# A nanobody against UPF0250 protein BA177_12630

The target is UPF0250 protein BA177_12630 from Gammaproteobacteria.

Target sequence: MSDEKPSLLEFPCEFPIKMMGRDSAEFQTTARRIVEQHAGPVSDEAIRTSPSRNGRFISITITIDAESQAQLDAIYIDLSAHDDVLVAL

Starting nanobody, numbered sequentially like the target: ELQLVESGGGLVQAGGSLTVSCAASGRISSVILMGWSRQAPGKERELVAGILSGGTTRYADTVKGRFTISRDNAKNTLYLQMNSLKPEDTAMYYCAARGFDDSGKPGDYWGQGTQVTVSG

Predicted starting complex, target first:
């Protein structure tokens, strides 16, 4: 029986990965490292940062050319496991 | 666990409009993407529209300009406004979401679907 589940994404696609953590160079370096481990080098132009309303936290968005669901899953598993990454969306 | 329930499907004449809705409940805070797929008899399921948590939308070429996806975060409800409907839009429409389970593993969640039938 072949009951293939439909996919929400067609690959390859541009996918913005949004991450939140404390406003620190260590968080930004960690977020970039985790994404690059699975997606290869990203340009500085693919990275956007936005401070939180109170300035204690920062949002970083790294846009990648996602190649597969397995690639995205691996990134999000690693992001969710790291203490410095408070939110990954 | 995340639950998705579609509503609003029905019979509509070609050229008409219809809005389908998807109510989300459960672990909504872990959702990174929501969207609509459809499956017509004898065809593979296809992506219709998607919306990321940040608001970015995307559409299949076959519906671009006719369909609009939107989300009401206060009601945790996803909408698909379908205008200028054609018989080839006839399909079971499924709401879907991508998020994380309790173990932190990413996965897709699906509703049971709502039928849209376009006559004429």
């Amino acid at each position: 029986m072949s009951d293939e589940k439909p996919s929400l994404l067609e690959f390859p696609c541009e996918f913005p990965i949004k991450m939140m953590g404390r406003d620190s160079a260590e968080f930004q370096t960690t977020a970039r490292r985790i994404v690059e481990q699975h997606a290869g080098p990203v340009s500085d132009e693919a990275i956007r940062t936005s401070p939180s309303r109170n300035g204690r936290f920062i949002s970083i968005t790294i846009t990648i050319d996602a190649e597969s669901q397995a690639q995205l899953d691996a990134i999000y598993i690693d992001l969710s496991a790291h203490d410095d990454v408070l939110v990954a969306l | 666990e995340l639950q998705l329930v579609e509503s609003g499907g029905g019979l509509v004449q070609a050229g008409g409009s219809l809005t389908v809705s998807c109510a989300a409940s459960g672990r909504i805070s872990s959702v990174i993407l929501m969207g609509w797929s459809r499956q017509a008899p004898g065809k593979e399921r296809e992506l219709v529209a998607g919306i990321l948590s940040g608001g970015t939308t995307r559409y299949a070429d076959t519906v671009k300009g006719r369909f609009t996806i939107s989300r009401d975060n206060a009601k945790n409800t996803l909408y698909l406004q379908m205008n200028s409907l054609k018989p080839e839009d006839t399909a079971m429409y499924y709401c879907a979401a991508r998020g994380f389970d309790d173990s932190g593993k990413p996965g897709d969640y699906w509703g049971q679907g709502t039928q849209v039938t376009v006559s004429g």

All structures and effects described here come from computation, not from experiment.

Variant 1. With I32W in the binder's CDR1, predicted binding is weaker. Neither the starting nanobody nor this variant can be placed reliably on the target, so there are no contacts to explain why the bulkier tryptophan fares worse. The starting design remains the parent sequence.

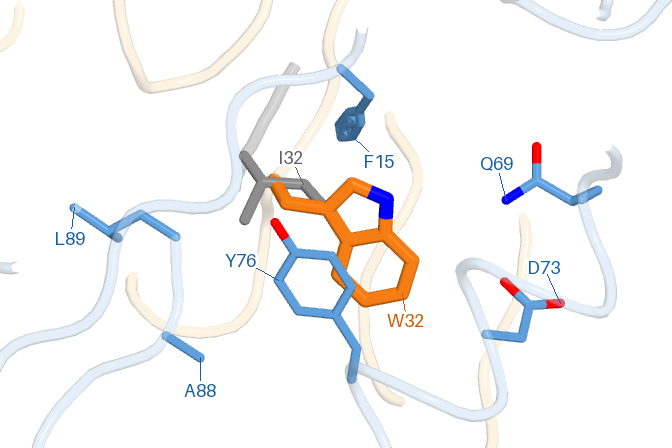
I32W is shown with target Phe15, Tyr76 and Leu89 among others, with the old side chain gray, the new one orange and target residues blue. Here and below, any dashes link polar atoms that lie close in one sampled model; only those that persist from model to model count as bonds in the text.

Variant 2. A96I, at the start of CDR3, is predicted to diminish binding. A methyl group gives way to a larger, branched side chain, but the binding mode is uncertain both before and after, which leaves the cause open. Ala96 stays.

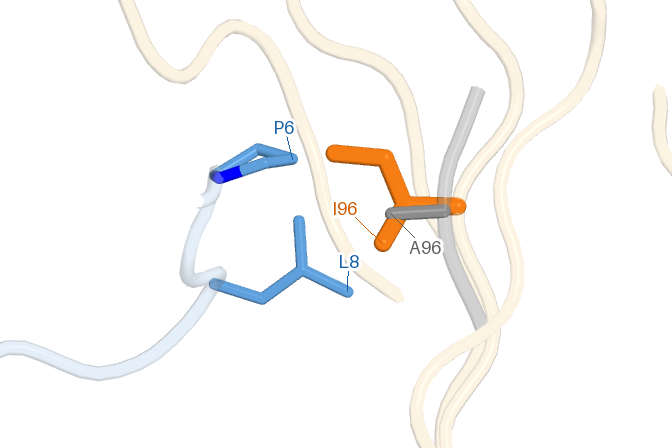
A96I is shown with target Pro6 and Leu8.

Variant 3. L33I in CDR1 comes together with R98Y in CDR3, and predicted affinity increases. The nanobody now takes up a well-defined position on the target. Its Ile33 lies against target Leu8, Leu9 and Phe15, a hydrophobic group well suited to an aliphatic side chain. Its Tyr98 meets a target helix, resting on Tyr76 and hydrogen bonding to Asp73. Tyrosine offers both a ring for packing and a hydroxyl for a polar partner, which plausibly suits this mixed surface. Neither substitution is tried alone, so the gain belongs to the pair, and both enter the parent sequence.

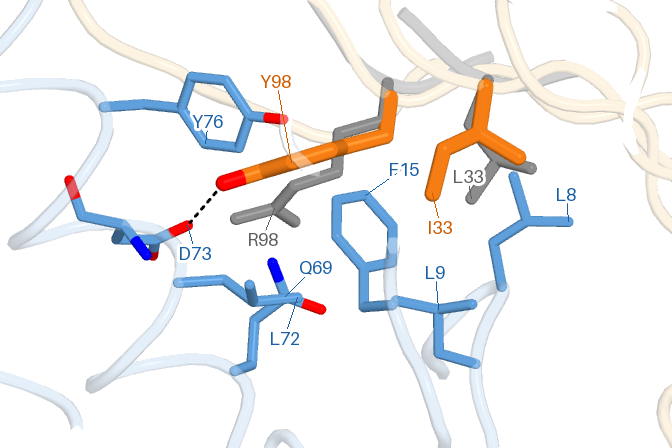
L33I and R98Y are shown with target residues including Leu8, Leu9, Phe15, Asp73 and Tyr76.

Variant 4. V31I in CDR1 is predicted to be tolerated, leaving binding about the same. Valine only grazes target Leu89, and isoleucine does no more, so the extra carbon seems to find little to bury. Binder Ser53 gains a hydrogen bond to the backbone of target Leu89, without evident net benefit. The parent sequence keeps Val31.

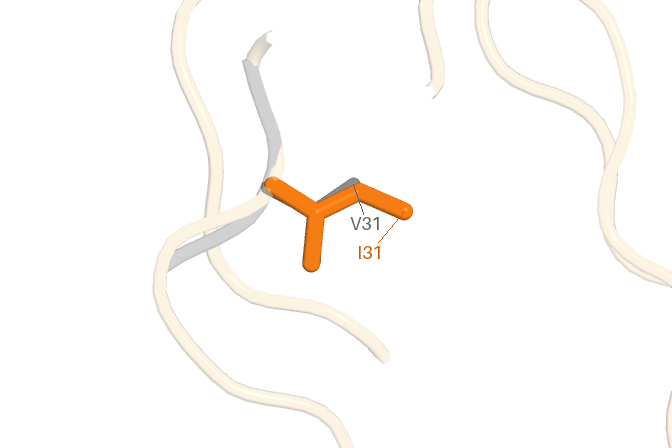
V31I is shown with no target residue near enough to be drawn.

Variant 5. R58N in CDR2 makes computed binding go down. Binder Arg58 hydrogen bonds to the backbone of target Glu14, in a strand, whereas the shorter asparagine merely brushes target Leu9. The lost reach may explain the decline, which new packing between binder Tyr98 and target Asp73 does not offset. Arg58 is retained.

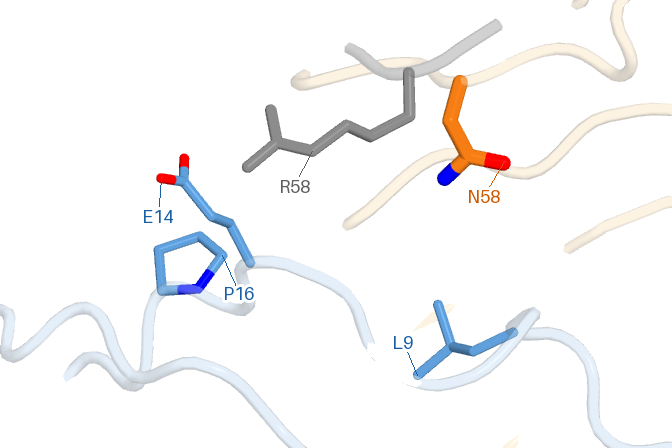
R58N is shown with target Leu9, Glu14 and Pro16.

Variant 6. Combining I32V in CDR1 with R58K in CDR2 is predicted to be severely damaging. In the parent sequence, Ile32 sits among target Phe15, Tyr76 and Leu89, where strand and helix residues form a hydrophobic patch, and Arg58 bonds to the target's Glu14 backbone. The variant has no dependable binding mode. Both substitutions look conservative, yet valine offers one carbon fewer for packing and lysine lacks arginine's flat array of hydrogen bond donors. Either or both could be responsible, and neither is kept.

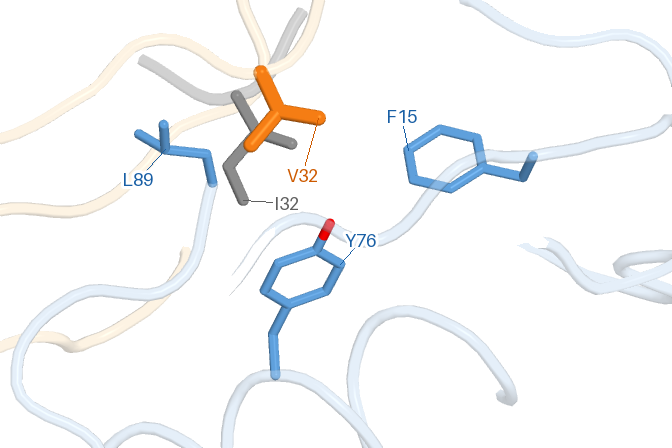
I32V is shown with target Phe15, Tyr76 and Leu89.

Variant 7. Predicted affinity decreases with S53I in CDR2. The binder's small Ser53 rests against target Leu89, and with isoleucine there the complex is no longer modelled with confidence. A hydrophobic neighbor might seem to invite a hydrophobic partner, but there may be too little room for a branched side chain. Ser53 remains.

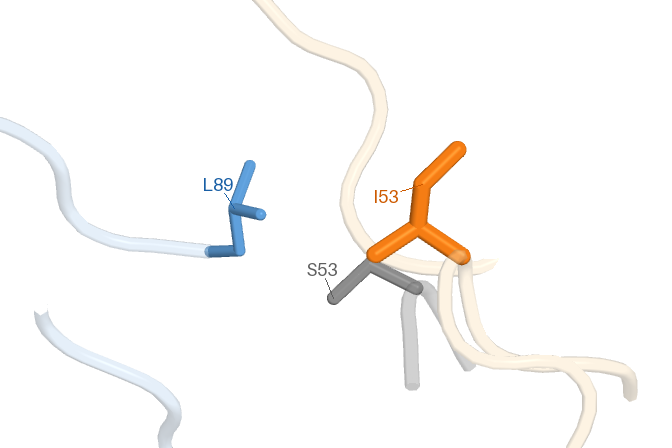
S53I is shown with target Leu89.

Variant 8. When G35P in CDR1 is paired with G104N in CDR3, predicted binding is far weaker. Binder Gly35 makes a glancing contact with target Leu8, and the backbone of binder Gly104 hydrogen bonds to target Ser80. After the substitutions, no reliable placement is found. Glycine permits backbone angles that most residues resist, and proline also removes a backbone hydrogen bond donor, so a distorted binder is a reasonable guess. The two effects cannot be separated, and both glycines stay.

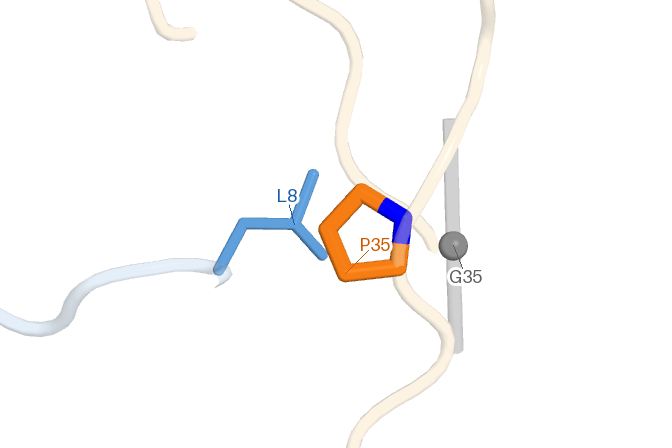
G35P is shown with target Leu8, with the variant laid onto the pose of the parent sequence.

Variant 9. A96L in CDR3 is predicted to diminish binding greatly. The methyl group of binder Ala96 already touches target Leu8, and the leucine variant loses its defined position on the target. The likely reading is that Leu8 fills the available space, so a larger binder residue competes with it. This agrees with the earlier result for isoleucine, and alanine is kept.

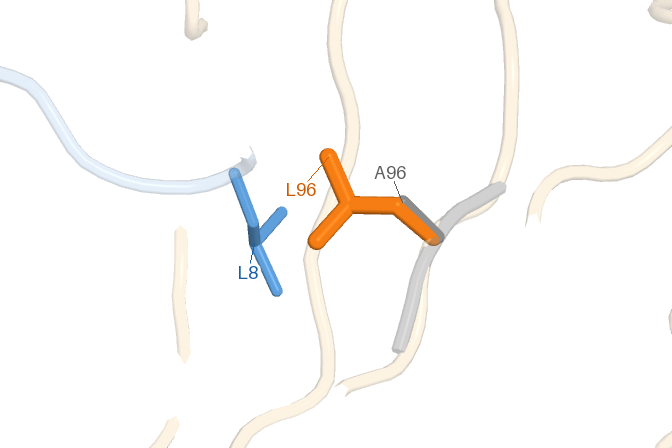
A96L is shown with target Leu8, with the variant superimposed on the pose of the parent sequence.

Variant 10. With Y98N in CDR3, computed binding goes down sharply. Binder Tyr98 supplies a hydrogen bond to target Asp73 and a ring against target Tyr76, while the asparagine variant cannot be placed with any certainty. Asparagine can form hydrogen bonds too, but it probably lacks the length and aromatic surface needed at this helix. This single substitution supports the importance of Tyr98, which stays, though it does not reveal what L33I contributes.

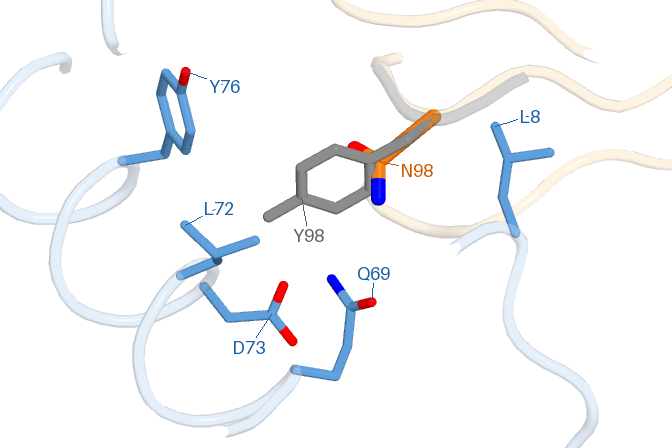
Y98N is overlaid on the pose of the parent sequence, with target Leu8, Gln69, Leu72, Asp73 and Tyr76.

Variant 11. S53N in CDR2 is predicted to be damaging. Asparagine lies against target Leu89 just as serine does, so the contacts do not explain the loss. Since a polar and a nonpolar replacement both fare worse, the small size of serine may be what matters. The parent sequence is unchanged.

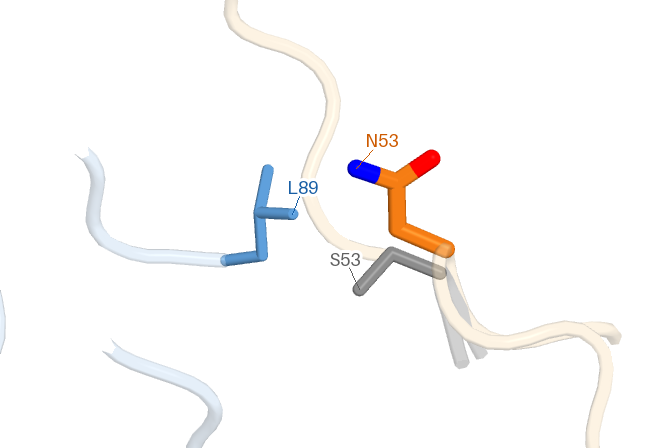
S53N is shown with target Leu89.

Variant 12. R58S in CDR2 and F100R in CDR3 are made together, and predicted affinity decreases. Ser58 has no lasting contact with the target, so the bond to the Glu14 backbone disappears. Binder Phe100 lies across target Tyr76, Ser80 and Ala88. Arginine in its place still touches Tyr76 and Ala88, and hydrogen bonds to Ser80 and the Ala88 backbone. Despite these new bonds, the pair is not carried forward. The loss at position 58 echoes variant 5, but the effect of F100R alone is unknown.

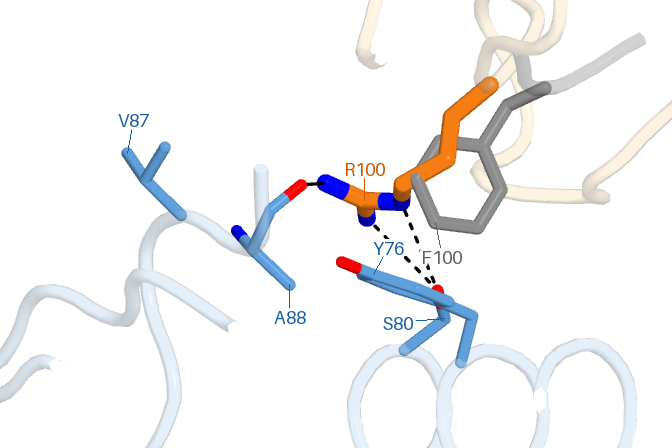
F100R is shown with target Tyr76, Ser80, Val87 and Ala88.

Variant 13. L52Y in CDR2 is predicted to boost binding greatly. Both leucine and tyrosine contact target Phe15 and Pro16, but a flat ring may fit them better, since aromatic side chains pack well against both phenylalanine and proline. Contacts also shift elsewhere. The backbone of binder Leu47, in the framework, gains a hydrogen bond to target Glu10, and binder Asp108 now touches target Ser7 and bonds to the Leu8 backbone. Meanwhile, binder Ile33 loses target Leu9 and Phe15, and binder Arg58 gives up its bond to Glu14, which is evidently dispensable in this setting. The gain may reflect this wider adjustment as well as the ring itself. Tyr52 joins the parent sequence.

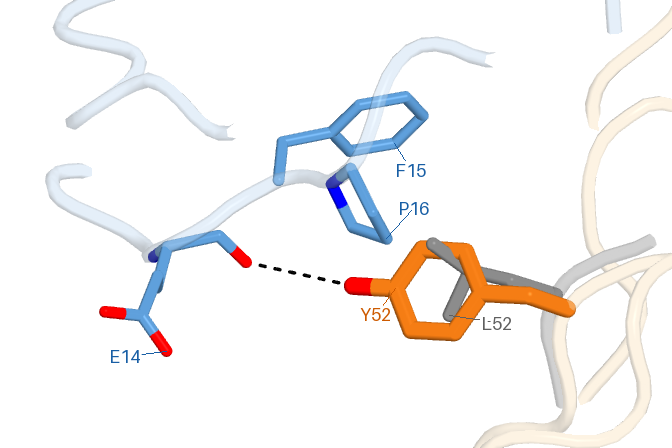
L52Y is shown with target Glu14, Phe15 and Pro16.

Variant 14. I33Y in CDR1 leaves predicted binding much weaker. Binder Ile33 sits against target Leu8, and with tyrosine there the model no longer settles on a binding mode. As at position 96, the space around Leu8 appears too tight for a large side chain. Ile33 is retained.

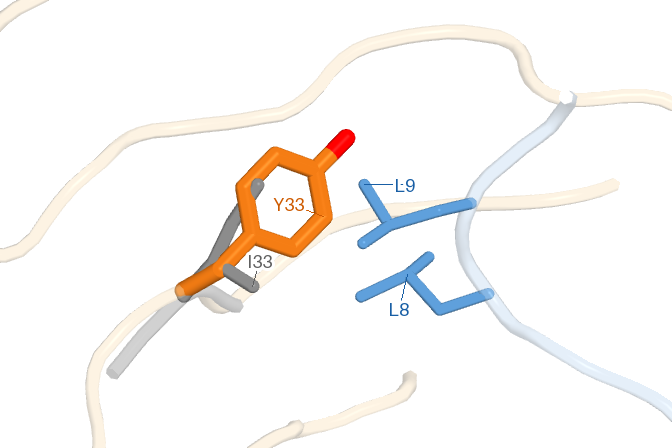
I33Y is shown with target Leu8 and Leu9, with the variant laid onto the pose of the parent sequence.

Variant 15. A96M in CDR3 sends computed binding steeply down. The contact between binder Ala96 and target Leu8 gives way to a complex too uncertain to interpret. Methionine is unbranched and flexible, yet it loses ground as isoleucine and leucine do, which points to volume as the likely problem. Ala96 stays again.

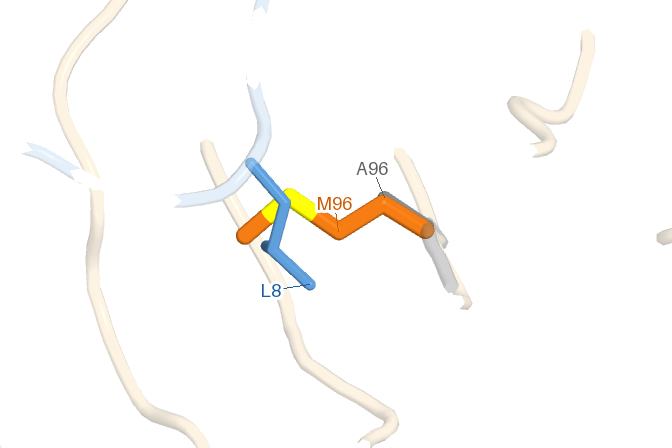
A96M is overlaid on the pose of the parent sequence, with target Leu8.

Variant 16. D108N in CDR3 is predicted to be advantageous. Binder Asp108 touches target Ser7 and hydrogen bonds to the Leu8 backbone, while asparagine instead rests against Pro6 in the same target loop. Binder Tyr98 also gains packing against target Gln69 and Leu72. The substitution removes a negative charge with almost no change in size, which may suit an acidic target, and the closer fit of Tyr98 may outweigh the lost hydrogen bond. Asn108 is carried forward.

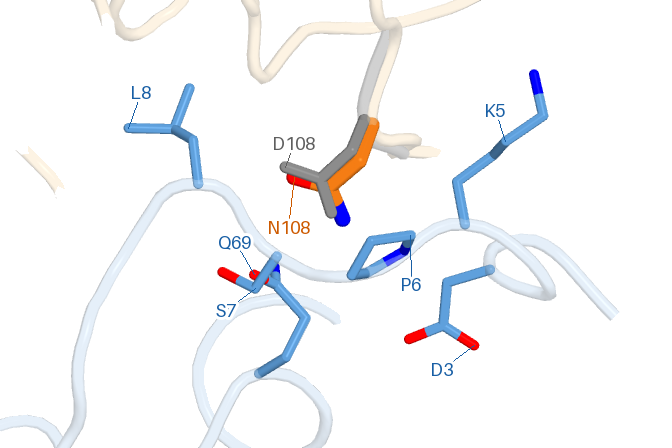
D108N is shown with target Asp3, Lys5, Pro6, Ser7, Leu8 and Gln69.

The best design overall carries L33I, L52Y, R98Y and D108N. Its predicted binding is far stronger than that of the starting nanobody, and its interface is modelled with confidence.

Final sequence: ELQLVESGGGLVQAGGSLTVSCAASGRISSVIIMGWSRQAPGKERELVAGIYSGGTTRYADTVKGRFTISRDNAKNTLYLQMNSLKPEDTAMYYCAAYGFDDSGKPGNYWGQGTQVTVSG

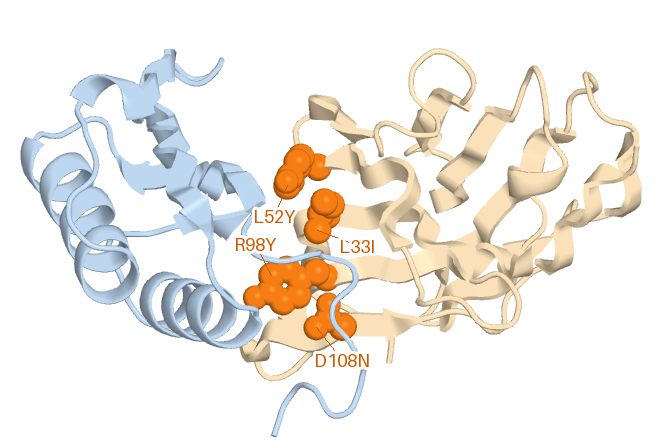
The whole final complex is shown with the target pale blue, the binder pale orange and the side chains that differ from the start as orange spheres.

Against this target, the predictions favor aromatic side chains at both the helix and the strands. At the helix, binder Tyr98 packs against target Gln69, Leu72 and Tyr76 and hydrogen bonds to Gln69 and Asp73, a role that seems to need a ring with a polar tip. Binder Phe100 adds contact with target Tyr76 and Ser80, and binder Pro106 with target Asp73 and Ile77. At the strands, binder Tyr52 covers target Phe15 and Pro16, the aliphatic binder Ile32 bridges target Phe15, Tyr76 and Leu89, and a small serine is preferred at binder position 53, beside Leu89.

Along the target's N-terminal loop, the predictions favor leaving room for Leu8, which meets the binder's Ile33, Ala96 and Trp110. Neutral asparagine is preferred to aspartate at binder position 108, next to target Pro6. The framework also holds this loop through hydrogen bonds from Trp110 to the Pro6 backbone and from the Leu47 backbone to Glu10, although neither framework position is tested by substitution.

The predictions argue against extra bulk at binder positions 33, 53 and 96, tryptophan at 32, and loss of the ring at 98. Arg58 and the glycines at 35 and 104 are also safer left alone, with less certainty, because Arg58 is varied only before it loses its hydrogen bond and the glycines are replaced only as a pair.